Designing a minibinder against a Burkholderiales transglycosylase

The target is a transglycosylase SLT domain-containing protein from Burkholderiales.

Target sequence: MTARRCRPWLLAVWLLGGPAHACWQDAAARYGVNASLLYAIARTESRLDPLARGRTNANGSYDIGLMQINSGWLPTLRRYGIGERQLYDACTNIHIGAWILAQNMRRLGNSWDAVGAYNAADPKKRLAYALKVYRNLPPTVQP

Starting binder sequence: MDDFDDFSEEEQEELFEEFLDPLSEEESSEAIREELKKQYKKIKGKKNVVEFIQKLMDKYLPIQ

Co-folded model of the target and the binder:
């Protein structure tokens, strides 16, 4: 009976969670952003770990989940019924990350500055972040 | 007076070299890389280097 400690429900959760490709494409289409770019941001932010929790910052905020949504967004997100718990769901997190990126692109243009603004307010840190995201894009595929 | 969050010239050069890496994957990019290095040498250490590199990313590393 040694197999009883295997977590077969983890297999079911994996199957029920669906493929990450579907969430990336759906969020990208919904918010008008590039799906490969969302994926690259998630690789940069959490190495694709939906349960990632960033260290608590000096101001008390922290980053949540697959795309490292900052907890400072929680007051805004609660207006839409989204709390911290929901941000650990990979698909929800991807959708919120896409929504944030889309807002940056409306404000700053469809540009690497808008990508950098996902992580930082300081223009110099935006550039460093944007280069990290670029290096995480899938090779040769730039739709 | 100085902003402690500013990148040093060494950090700016490192960012520029990281920008050039993706361009080296194409055969036609060598002349472009050399021209961009010449342009960078003219502005390195100036206030606008970050904006310069940002504009080059938008031109040569399209998001789409």
């Amino acid at each position: 009976m040694t197999a009883r400690r295997c977590r077969p429900w983890l297999l079911a959760v994996w199957l029920l969670g669906g493929p990450a490709h579907a969430c990336w494409q759906d969020a990208a289409a919904r918010y008008g952003v590039n799906a490969s770019l969302l994926y690259a941001i998630a690789r940069t932010e959490s190495r694709l770990d939906p349960l990632a929790r960033g260290r608590t910052n000096a101001n008390g905020s922290y980053d949540i989940g697959l795309m490292q949504i900052n907890s400072g967004w929680l007051p805004t997100l609660r207006r839409y019924g989204i709390g911290e718990r929901q941000l650990y769901d990979a698909c929800t997190n991807i959708h919120i990350g896409a929504w944030i990126l889309a807002q940056n692109m409306r404000r700053l243009g469809n540009s690497w500055d808008a990508v950098g603004a996902y992580n930082a307010a300081d223009p110099k840190k935006r550039l460093a972040y944007a280069l990290k995201v670029y290096r995480n894009l899938p090779p040769t595929v730039q739709p | 007076m100085d902003d402690f969050d500013d990148f040093s010239e060494e950090e700016q050069e490192e960012l520029f070299e990281e920008f050039l890496d993706p361009l080296s994957e194409e055969e036609s990019s060598e002349a472009i890389r050399e021209e961009l290095k010449k342009q960078y040498k003219k502005i390195k250490g100036k206030k606008n280097v970050v904006e310069f590199i940002q504009k080059l990313m938008d031109k040569y590393l399209p998001i789409q």

All the structures and binding effects described here come from computation, and none has been measured.

We begin with three mutations in the binder, L15->V/F19->H/I63->M. In helix 1, L15 rests on the target's A128 and L131, and F19 grazes L131; I63, in the tail, lies against the target's L37, S111 and W112. The variant is expected to be a weaker binder than the starting design. It has no reliable pose, so we can only suspect disturbed hydrophobic packing.

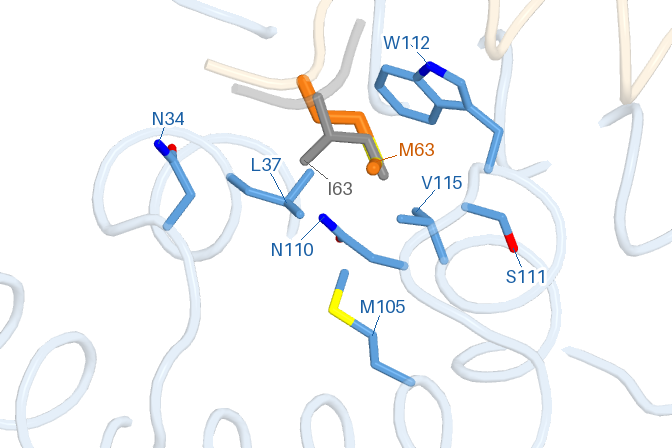
I63->M near target residues L37, S111 and W112, with the old side chain gray, the new one orange and the target blue. In every panel, a dashed line is a polar contact in that particular model; the discussion ignores those that don't recur across predictions.

Round 2 tries E25->K/M57->F. E25, in helix 1, has no lasting target contact, while M57, in helix 3, sits against the target's W112, A130 and L131. This design is expected to be a stronger binder and becomes the running best. F57 keeps those partners and adds L127 and Y134, while K25 stays clear. The ring plausibly fills this hydrophobic patch better, though the two mutations are not separated.

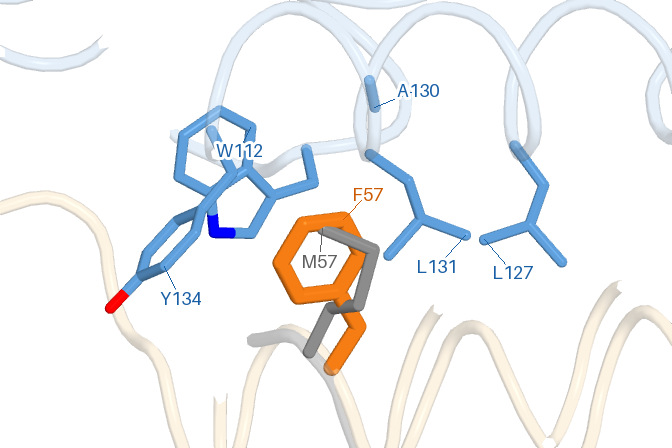
M57->F among target residues W112, L127, A130, L131 and Y134.

Next comes E18->A/D58->H. E18, in helix 1, brushes the target's L131 and R135. D58, in helix 3, lies against target S111 and hydrogen-bonds to the backbone of W112. We expect a much weaker binder, and no dependable pose emerges. Histidine may fit the backbone bond poorly, or E18's charge may be missed near R135.

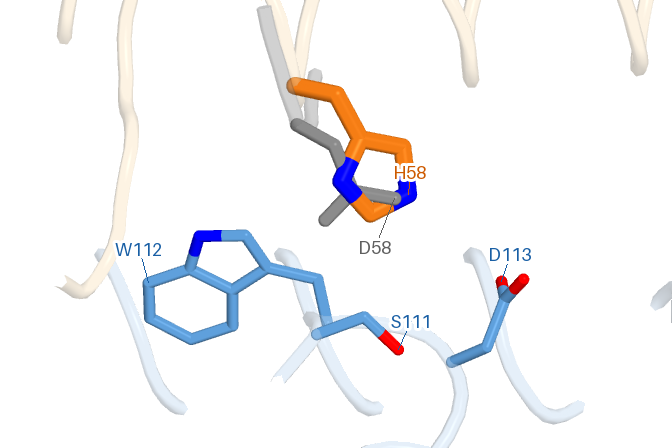
D58->H beside target residues S111, W112 and D113.

Round 4 makes a single mutation, F57->E, replacing the ring that sits among the target's W112, L127, A130, L131 and Y134. The result is expected to be a far weaker binder, with no trustworthy placement. The likely reason is that burying a carboxylate among hydrophobic groups strips away its water and offers little in return.

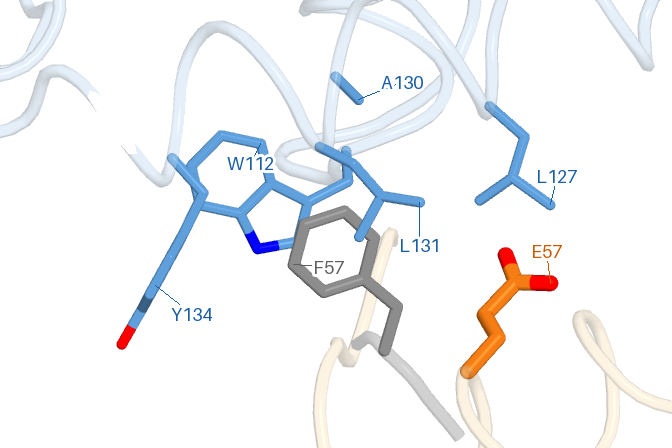
F57->E, laid onto the earlier design's pose, with target residues W112, L131 and Y134.

Now consider F7->L/Q54->K/F57->V. F7, in the opening loop, leans on the target's K124; Q54, in helix 3, touches target D113; and F57 occupies its hydrophobic patch. This combination is expected to bind much more weakly than the running best, and its pose is uncertain. Valine may be too short for the patch, but the other mutations could share the blame.

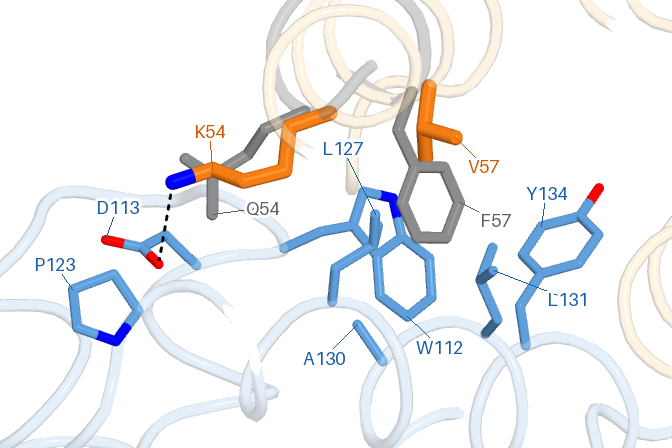
F57->V and Q54->K near target residues W112, D113, L127 and L131.

Round 6 brings Q54->M/D58->N. Q54 touches the target's D113, and D58 meets S111 and the W112 backbone. The pair is expected to make a much stronger binder, and we carry both forward. M54 spreads across target W112, D113, R126 and L127. N58 keeps the old contacts, settles against W112 and hydrogen-bonds to D113. Elsewhere, the binder's D5 backbone bonds to target K124, V50 reaches P123, and I63 reaches N110. Methionine probably improves packing, while asparagine replaces a negative charge near D113 with a hydrogen-bond donor. Their separate contributions are unknown.

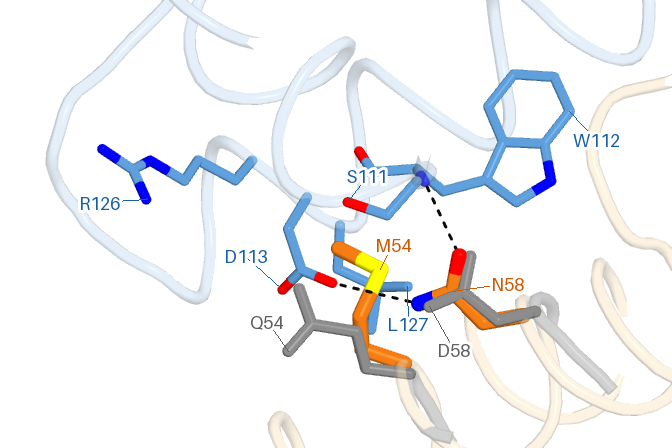
Q54->M and D58->N with target residues S111, W112, D113, R126 and L127.

We turn to L56->A, at a helix 3 position with no steady hold on the target. The alanine version is expected to be a stronger binder, so it becomes the running best. A56 makes no lasting contact either, and the binder loses D5's bond to target K124 and L15's packing on L131. These contacts do not explain the gain.

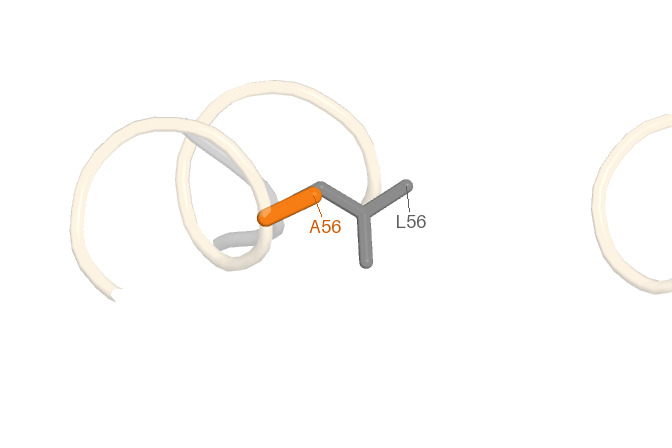
L56->A, with no target residue close enough to be drawn.

Round 8 pairs two helix 3 mutations, I53->L/F57->K. I53 rests on the target's L127, and F57 now lies against W112, A130, L131 and Y134. A far weaker binder is expected, and it cannot be placed with confidence. Given the glutamate result, a charge at 57 is the likelier culprit, although I53->L is not tested alone.

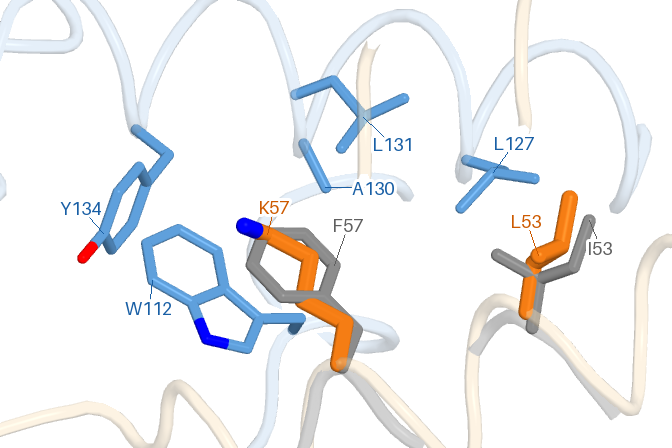
F57->K and I53->L near target residues W112, L127, L131 and Y134.

Back in helix 1, L15->H replaces a leucine that currently covers the target's L127 and A128. This is expected to be a weaker binder. H15 touches only A128, and the binder's E11 loses its salt bridge to target K124. A flat, polar ring seems to fit this nonpolar surface less well than leucine.

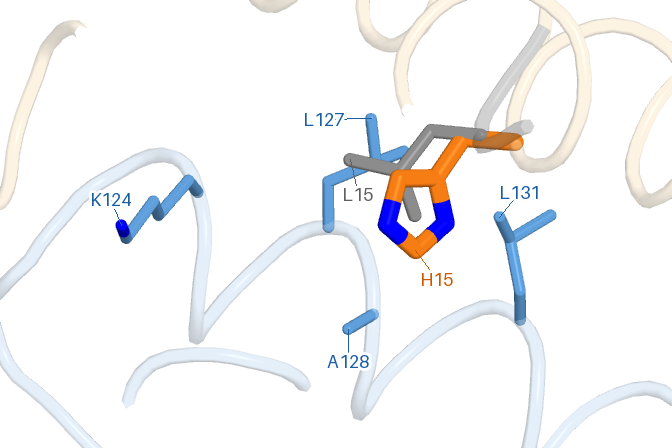
L15->H near target residues K124, L127, A128 and L131.

Round 10 is M54->R, where methionine spans the target's W112, D113, R126 and L127. The prediction is for a much weaker binder. R54 forms a salt bridge with D113 and still touches L127, but gives up W112 and R126. The binder's N58 also loses target S111 and its bond to D113, and V50 leaves L127. A new salt bridge apparently cannot repay the packing and hydrogen bonding it displaces.

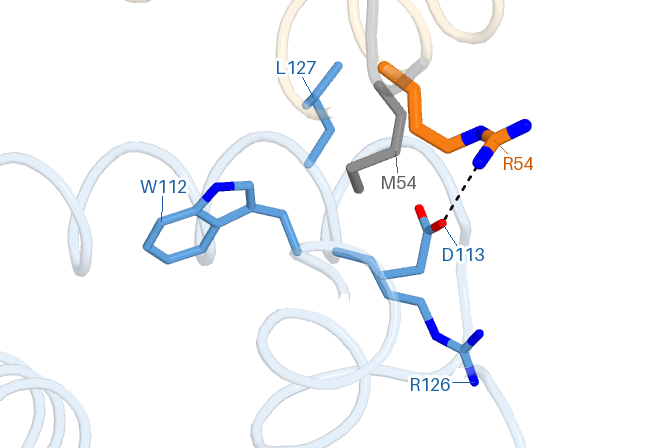
M54->R with target residues W112, D113, R126 and L127.

Then we have D5->E/L15->Y. D5, in the opening loop, only skims the target's K124, while L15 covers L127 and A128. Compared with the running best, this is expected to be a weaker binder. E5 makes no steady contact, and Y15 keeps leucine's partners while adding K124. The contacts offer no clear explanation, though tyrosine may be too bulky here.

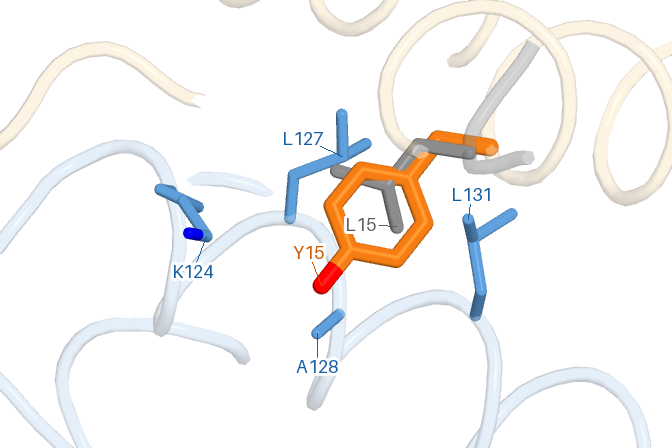
L15->Y near target residues K124, L127, A128 and L131.

Round 12 combines D5->E/F7->L/E18->P. D5 grazes the target's K124, F7 leans on it, and E18 by now forms a salt bridge with target R135. Together they are expected to give a far weaker binder. Neither E5 nor L7 holds on to the target, and P18 hardly reaches R135. Proline is a natural suspect, since it removes the charge and tends to break helices, but its effect is not isolated.

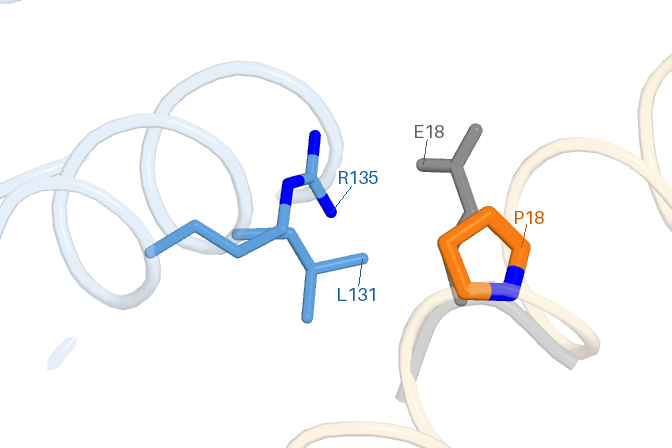
E18->P near target residues L131 and R135.

With F7->Y/F57->M, we change the ring on target K124 and the ring against W112, A130, L131 and Y134. This variant is expected to bind about as well as the running best, which stays in place. Y7 hydrogen-bonds to the K124 backbone and M57 keeps all of F57's partners, while the binder's E11 loses K124 and V50 loses P123. Position 57 thus seems to accept either large hydrophobic residue, although Y7 could mask a cost.

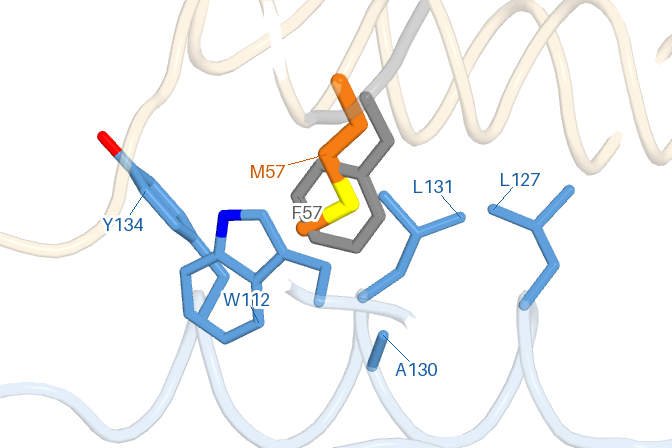
F57->M among target residues W112, L127, A130, L131 and Y134.

Round 14 tests P22->S/L61->F. P22, in helix 1, and L61, in the tail, both touch the target's Y134, and L61's backbone bonds to W112. Here we expect a weaker binder. F61 preserves leucine's contacts, but S22 leaves Y134 to touch and hydrogen-bond with target R135. The binder's E11 also loses K124, and L15 loses A128. Helix 1 may have shifted, though either mutation could be responsible.

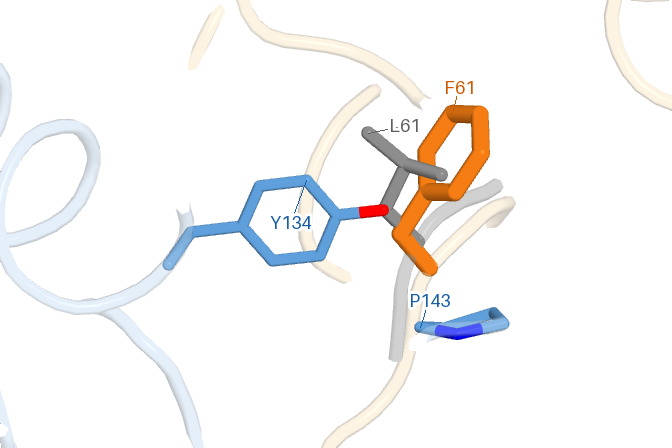
L61->F near target residues Y134 and P143.

At the binder's C-terminus, Q64->L replaces a residue that just brushes the target's N34. The variant is expected to be an equally strong binder, and we keep glutamine. L64 also only brushes N34, so this position probably contributes little.

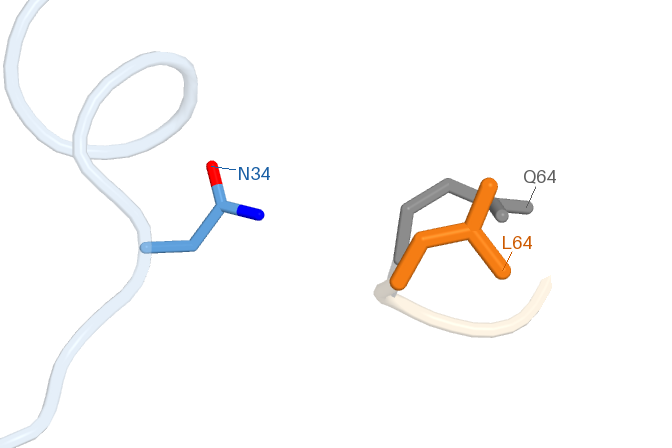
Q64->L beside target residue N34.

Round 16 changes the opening loop with M1->D/D5->S/F7->E. M1 has no steady contact, D5 skims the target's K124, and F7 leans on it. This is expected to be a stronger binder and becomes the running best. D1 and S5 make no lasting contact, while E7 lies against K124. A negative charge may suit that lysine, but E7 shows no salt bridge, and no single mutation can take the credit.

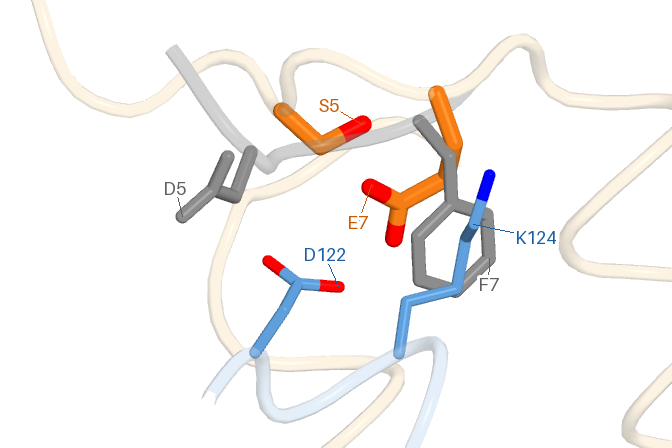
F7->E and D5->S near target residues D122 and K124.

That design is the overall best, carrying M1->D/D5->S/F7->E/E25->K/Q54->M/L56->A/M57->F/D58->N. It has a confidently modelled interface and is expected to be a much stronger binder than the starting design.

Final binder sequence: DDDFSDESEEEQEELFEEFLDPLSKEESSEAIREELKKQYKKIKGKKNVVEFIMKAFNKYLPIQ

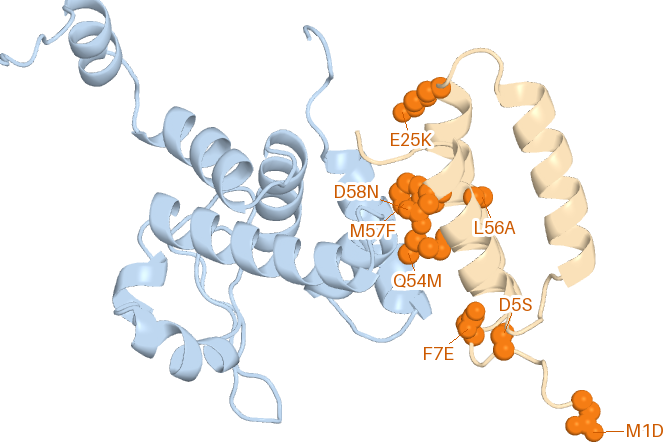
The final complex, with the target pale blue, the binder pale orange and side chains that differ from the start as orange spheres.

So what does this target want? The predictions favor a hydrophobic center supplied by binder helix 3: phenylalanine, or perhaps methionine, at 57 against target W112, A130, L131 and Y134, and methionine at 54 between W112 and L127, with V50 and I53 also covering L127. Alongside M54, they favor asparagine at 58, bonding to target D113 and the W112 backbone.

Around that center, the favored design keeps leucine at 15 on target L127 and A128, F19 on L131, and P22 and L61 on Y134. L61's backbone and I63 hold the region around W112. At the edges, the binder's acidic E11 and E18 pair with target K124 and R135, and E7 sits by K124. Alanine is preferred over leucine at 56, for reasons the contacts leave open.

The predictions argue against a charge at 57, arginine at 54 and histidine at 15. Less certainly, because other mutations accompany them, they disfavor valine at 57, lysine at 54, histidine at 58, valine or tyrosine at 15, and giving up the glutamate at 18.